Side-chain changes in a minibinder modelled against a Halobacteriales protein phosphatase

The starting design is a helical minibinder of 66 residues that sits against a protein phosphatase from an unclassified member of the Halobacteriales.

Target sequence: MGESDNRGRIAYRFSSAAPEEQYVYGACSPGWHSAADQETCLDEWIRFMNSEGIERVCCLQAGCHLDSERANVSAYREAFGRNRVLHTPVPDQHLIDIDTLDDEILPFLAESAAAGEPVVVHSLAGVTRPGQVLAAWLVHGRGYESTEAVDTVIEMGRDPTAAVDAGNATRSELFELLGALGERGHDE

Starting binder sequence: GLEETKRELDAKLRARQWEEAFEVAQAYAVYSINQGKIRQLKAIVERHAPEIPELHRGNLLRLLTD

The binder's second and fourth helices meet the target loop running from G31 to A35. The end of the second helix and the loop after it reach target I10, R13 and V127, while the binder's tail lies near target D92, L124 and R129. All structures and binding outcomes here are computed rather than measured. Each mutant is compared with its parent, the best design up to that point.

1. With R62E and L63I, both in the fourth helix, predicted affinity falls sharply relative to the parent. Binder R62 donates hydrogen bonds to the backbone of target G31 and S34, and L63 packs against target W32 and H33. The mutant has no reliable pose. Glutamate cannot donate those bonds, a plausible cause, although the pair does not separate the two mutations.

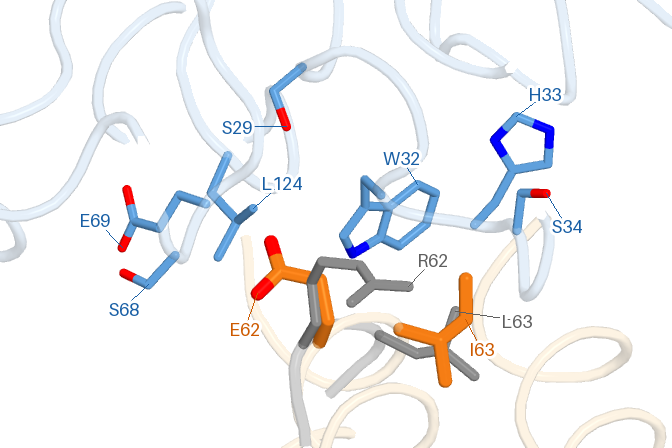
R62E and L63I, laid onto the parent's pose near target W32, H33 and S34, with old side chains gray, new ones orange and target residues blue. Throughout, dashed lines are the polar contacts of just the one model drawn; the text goes by what most predictions agree on, which may be fewer bonds.

2. What Q26R and Y31H do, in the model, is strengthen binding. On the second helix, R26 keeps the hydrogen bond that glutamine makes to the backbone of target H33, while H31 only grazes target I10, against which tyrosine packs. These contacts do not explain the gain, and neither mutation can be credited alone. Both are carried forward.

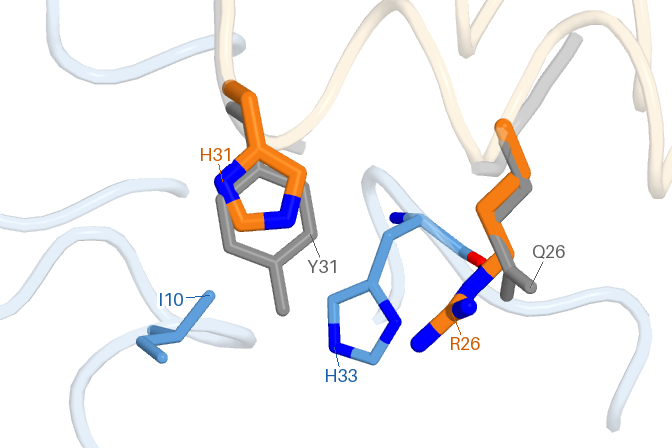
Q26R and Y31H with target I10 and H33.

3. Adding A29V and N59L should make binding much weaker. In the second helix, V29 retains alanine's backbone hydrogen bond to target R13 and its packing on target W32. In the fourth, L59 rests on target A35 as asparagine does. Branched valine may be awkward so close to the target, but the unchanged contacts leave the loss unexplained.

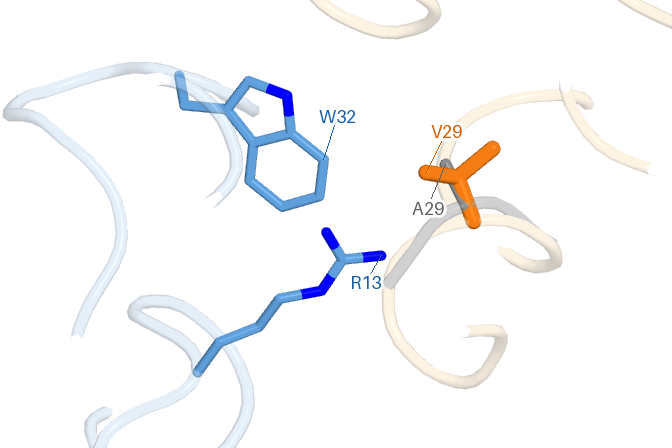
A29V with target R13 and W32.

4. The prediction for F22L is a large loss of affinity. In the parent, this second-helix phenylalanine lies against target H33, S34 and A35, whereas the mutant finds no dependable placement. Leucine is also hydrophobic, so the loop seems to need the breadth or flatness of the ring.

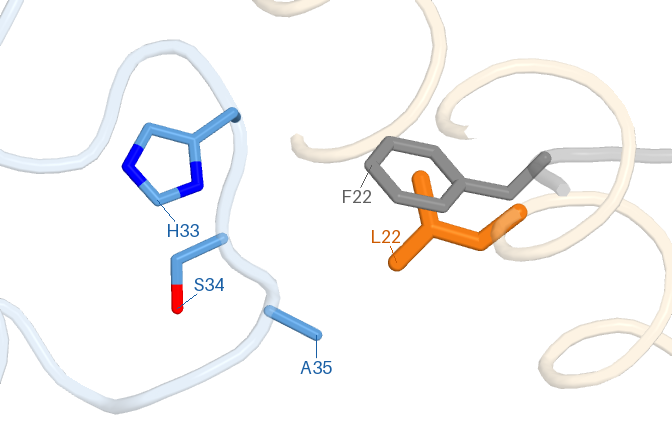
F22L with target H33, S34 and A35.

5. Put simply, R62E alone is predicted to make the binder hold far less tightly. No convincing pose forms, even though the mutation replaces a positive charge near target R70 with a negative one. Arginine's hydrogen bonds to the backbone of target G31 and S34 probably outweigh that repulsion. This mutation is enough to account for the loss in mutant 1.

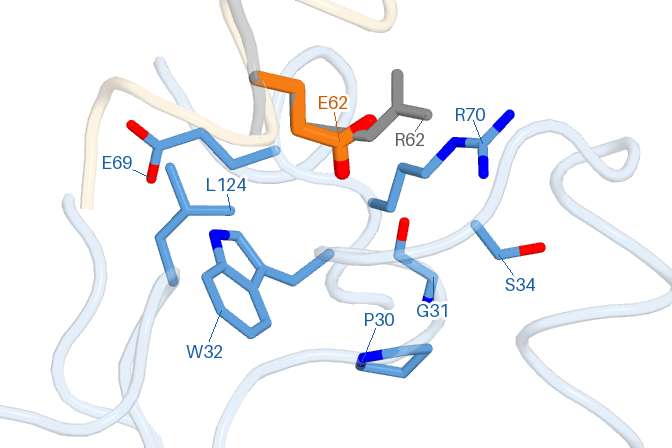
R62E, laid onto the parent's pose near target G31, W32, S34 and R70.

6. Following F22A, computed affinity decreases steeply. A methyl group replaces the ring that covers target H33, S34 and A35, and the binder's position becomes uncertain. As with leucine, the likely cause is lost packing across this loop.

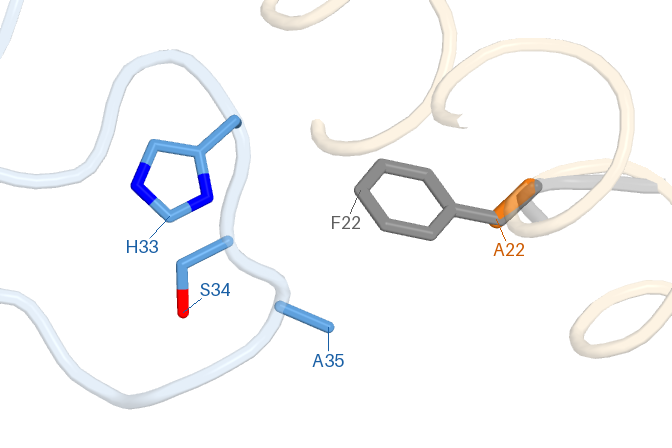
F22A, laid onto the parent's pose near target H33, S34 and A35.

7. The modelled effect of A27D and V30I, both in the second helix, is to boost binding. Valine at position 30 packs on target W32, and isoleucine, one carbon larger, reaches target I10 as well. Position 27 has no lasting contact as either residue. Fuller hydrophobic packing is the likelier explanation, though the pair does not prove it. Both mutations enter the parent.

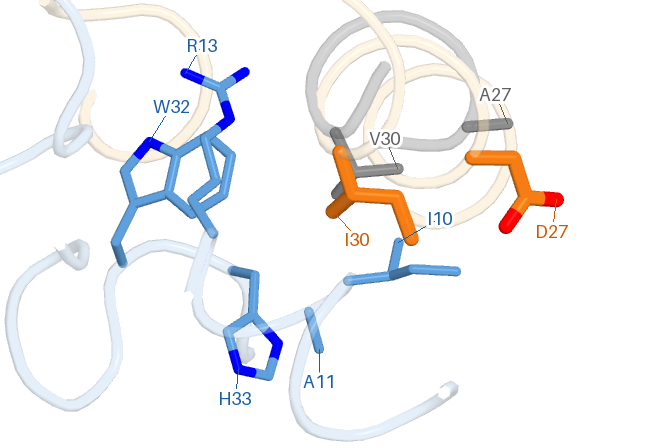
V30I and A27D with target I10, A11, R13, W32 and H33.

8. Introducing F22V and R62K should weaken binding greatly, and the mutant has no trustworthy pose. Valine offers less surface than phenylalanine to target H33, S34 and A35. Lysine keeps arginine's charge but lacks the broad guanidinium group that bridges the backbone of target G31 and S34. Either change could be responsible, so lysine's own effect remains unknown.

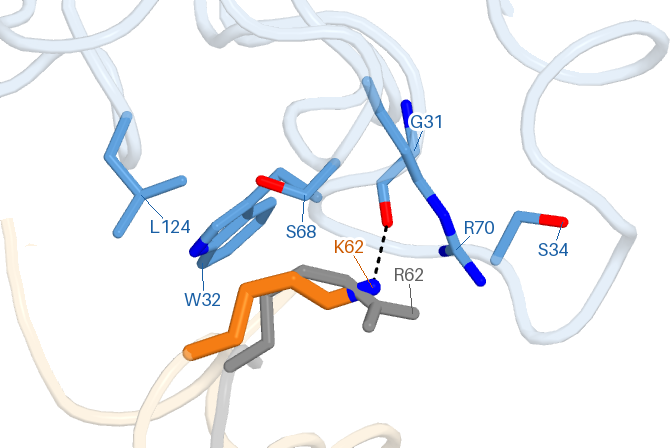
R62K with target G31, W32, S34, R70 and L124.

9. S32Y and Q35N probably bring a large loss in predicted affinity. Binder position 32, in the loop after the second helix, keeps its backbone hydrogen bond to target R13. In the third helix, Q35 brushes target R13, V127 and T128, whereas the shorter N35 brushes target Q93, T128 and D159. A bulky tyrosine may strain the binder's loop, but these small contact changes give no clear cause.

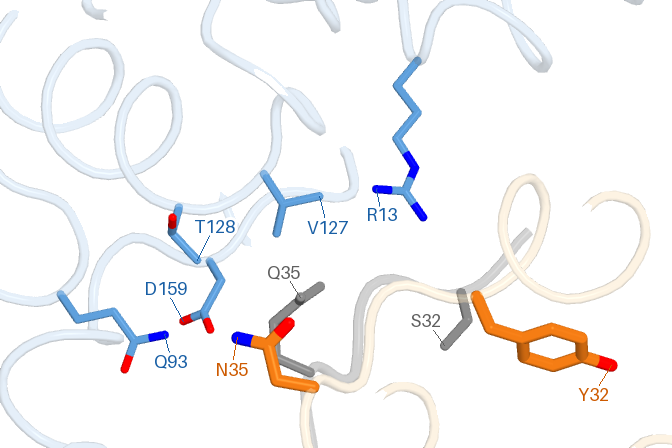
Q35N and S32Y with target R13, Q93, V127, T128 and D159.

10. With D66F, at the end of the tail, the binder is expected to hold about as tightly as before. Aspartate hydrogen-bonds to target T128 but lies near the like-charged target D92. Phenylalanine gives up both the bond and the repulsion and packs on target A125, V127 and T128, while binder Q35 gains a hydrogen bond to target Q93. These changes appear to cancel, and the parent keeps D66.

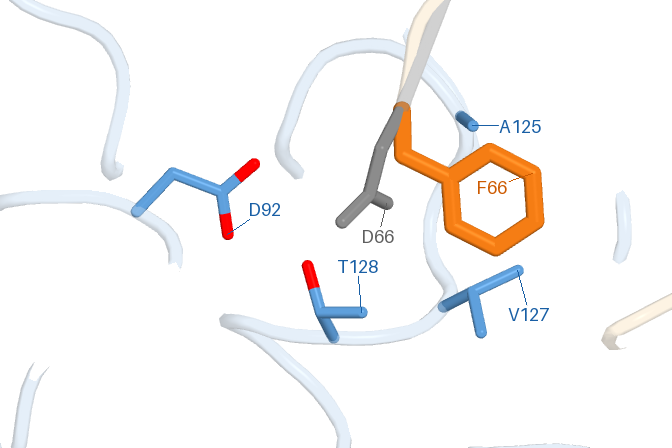
D66F with target D92, A125, V127 and T128.

11. After L55K, predicted affinity is maintained. This fourth-helix position has no persistent contact with the target as leucine or lysine, which may be why it accepts a charge. A backbone hydrogen bond appears between binder D66 and target R129 without evident benefit, and the parent stands.

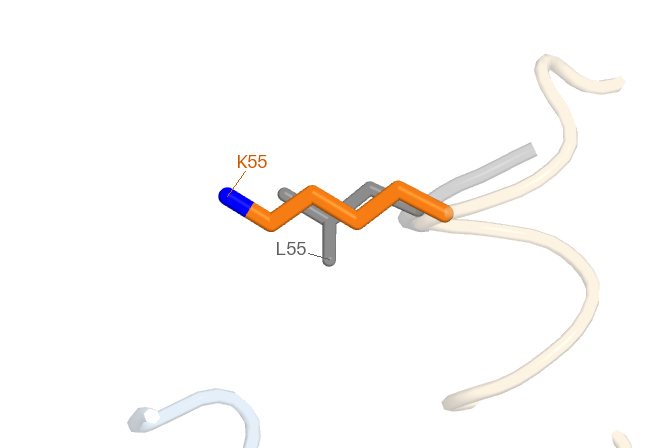
L55K, with no target residue near enough to be drawn.

12. What F22Y and I30Y do, by prediction, is reduce binding severely. The parent packs F22 on target H33, S34 and A35, and I30 on target I10 and W32, but the mutant cannot be placed with confidence. The added hydroxyl at position 22 may be poorly accommodated, or the ring at position 30 may be too large. Their effects cannot be separated.

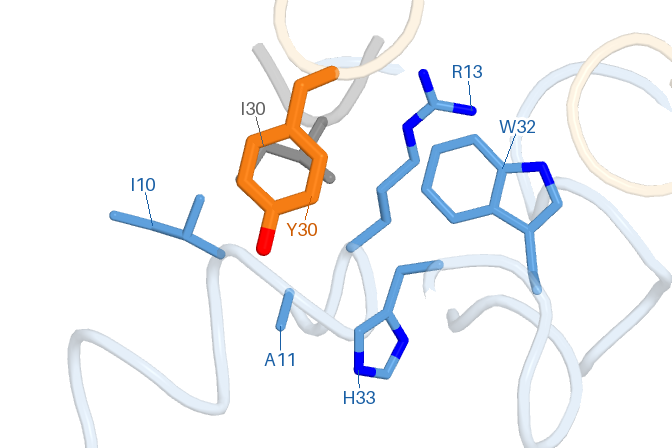
I30Y with target I10, A11, R13, W32 and H33.

13. Adding A29D and L63W should make binding far weaker. Both parent residues pack against target W32, with L63 also meeting target H33, and the mutant has no settled pose. Aspartate would put a charge against the target's indole ring, and tryptophan would add considerable bulk beside it. Either could disrupt the fit.

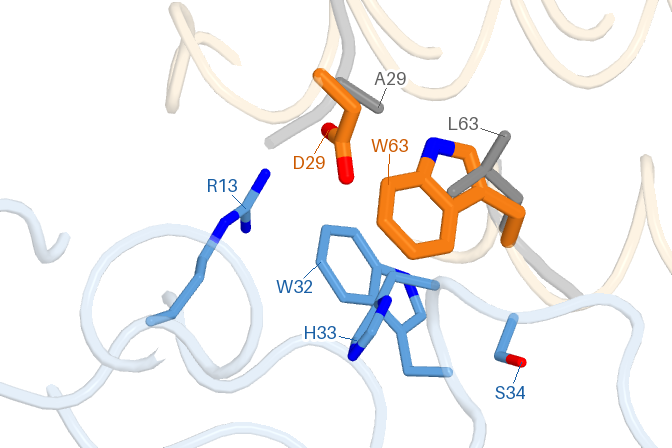
L63W and A29D, laid onto the parent's pose near target R13, W32, H33 and S34.

14. The prediction for L63I alone is a gain in affinity. Isoleucine preserves leucine's packing on target W32 and H33, while the backbone hydrogen bond to W32 passes from binder position 63 to T65. Branching nearer the backbone may seat the end of the fourth helix and the tail more favorably. The mutation is carried forward, and its benefit is hidden in mutant 1, where it accompanies R62E.

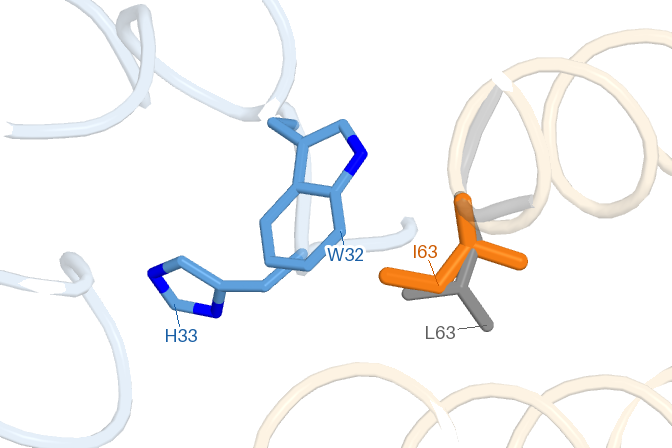
L63I with target W32 and H33.

15. With L2F, the modelled binder holds the target much as before. Neither side chain at this first-helix position makes sustained contact with the target. Binder Q35 gains packing on target T128, apparently to little effect, and the mutation is not kept.

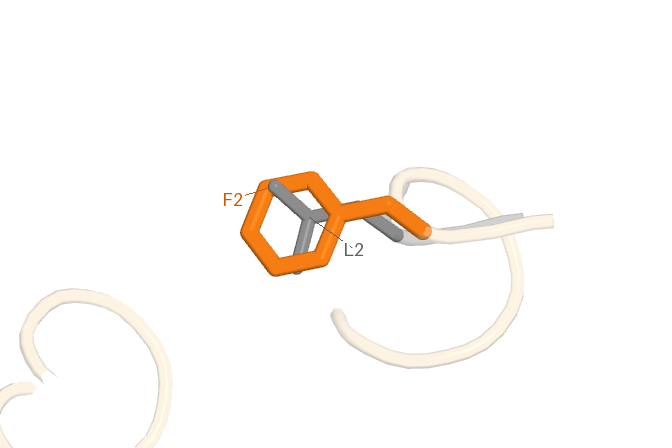
L2F, with no target residue near enough to be drawn.

16. Following H48Y and D66F, computed affinity decreases. F66 again trades the hydrogen bond to target T128 for packing on target A125, V127 and T128, and binder Q35 again bonds to target Q93. Position 48, in the third helix, stays out of steady contact. Since D66F is neutral in mutant 10, an indirect effect of H48Y is possible, though the parent has since changed and the contacts offer no explanation.

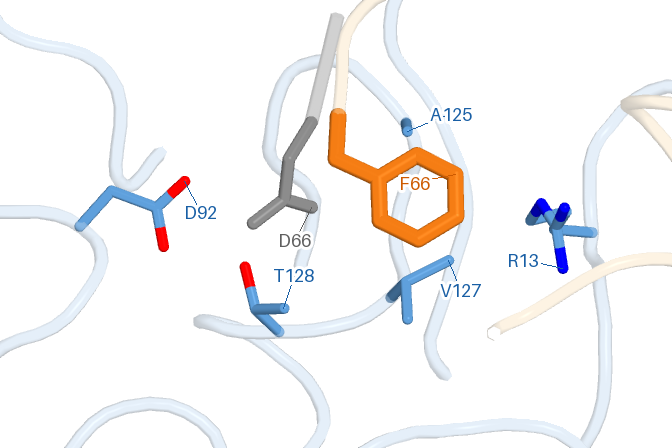
D66F with target R13, D92, A125, V127 and T128.

17. Together, G58E and D66F leave predicted binding about as it was. Position 58, in the fourth helix, does not engage the target before or after. F66 now packs on target W32, A125 and V127, and the bond from binder Q35 to target Q93 recurs. Hydrophobic packing again seems a fair exchange for aspartate's hydrogen bond, and neither mutation is adopted.

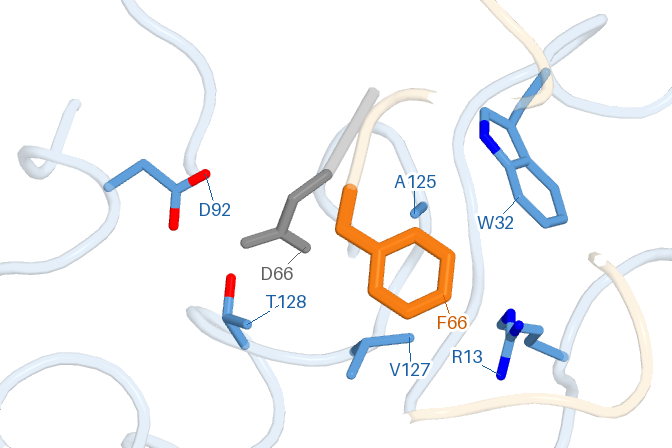
D66F with target R13, W32, D92, A125, V127 and T128.

18. Adding D27A and G58E should make no real difference to binding. Neither position has a stable target contact in parent or mutant, and the parent is retained. That alanine can return to position 27 without apparent cost supports V30I as the source of the gain in mutant 7, unless G58E masks a loss.

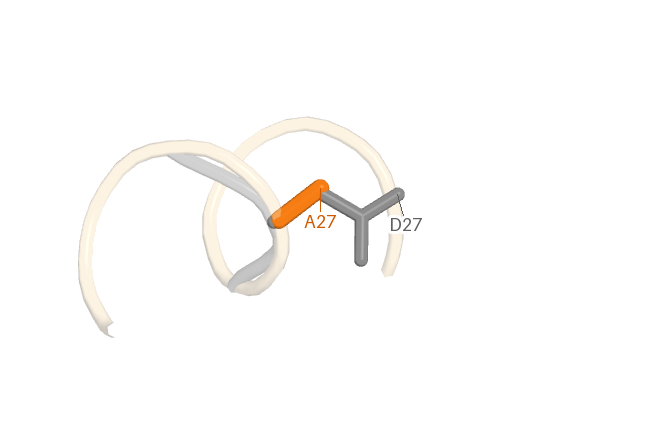
D27A, with no target residue near enough to be drawn.

The best design is mutant 14, which carries Q26R, A27D, V30I, Y31H and L63I. Its interface is modelled with confidence, and it is predicted to bind far better than the starting design. In this complex, binder R26 also packs against target H33 and forms a further hydrogen bond with it.

Final binder sequence: GLEETKRELDAKLRARQWEEAFEVARDYAIHSINQGKIRQLKAIVERHAPEIPELHRGNLLRILTD

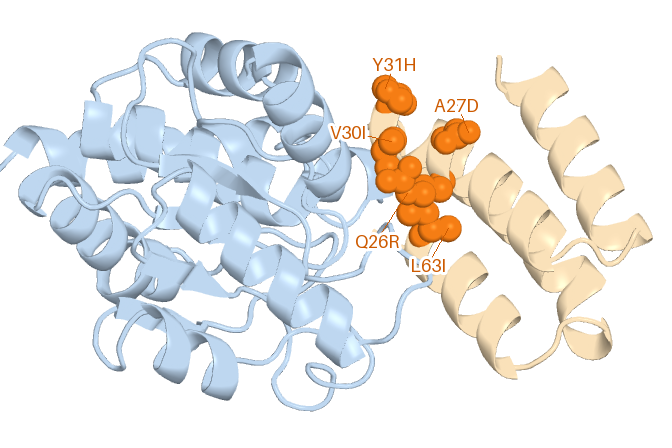
The whole final complex, with the target pale blue, the binder pale orange and side chains that differ from the start as orange spheres.

The predictions favor a binder that fits closely around the target's G31 to A35 loop. The clearest preferences are phenylalanine at binder position 22, covering target H33, S34 and A35, and arginine at 62, donating hydrogen bonds to the loop's backbone despite the nearby target R70. Medium-sized hydrophobic side chains suit target W32, with isoleucine favored at binder position 63 and probably at 30, where it also reaches target I10. R26 and H31 are favored as a pair. Binder A29 and S32, whose backbones bond to target R13, are best left small, though that evidence comes only from double mutants.

The predictions argue against smaller aliphatic residues at binder position 22, glutamate at 62 and, less certainly, large rings at 30 or 63. Position 66 accepts either aspartate or phenylalanine, and the changes tried at 2, 27, 55 and 58, which make no steady contact with the target, appear to matter little.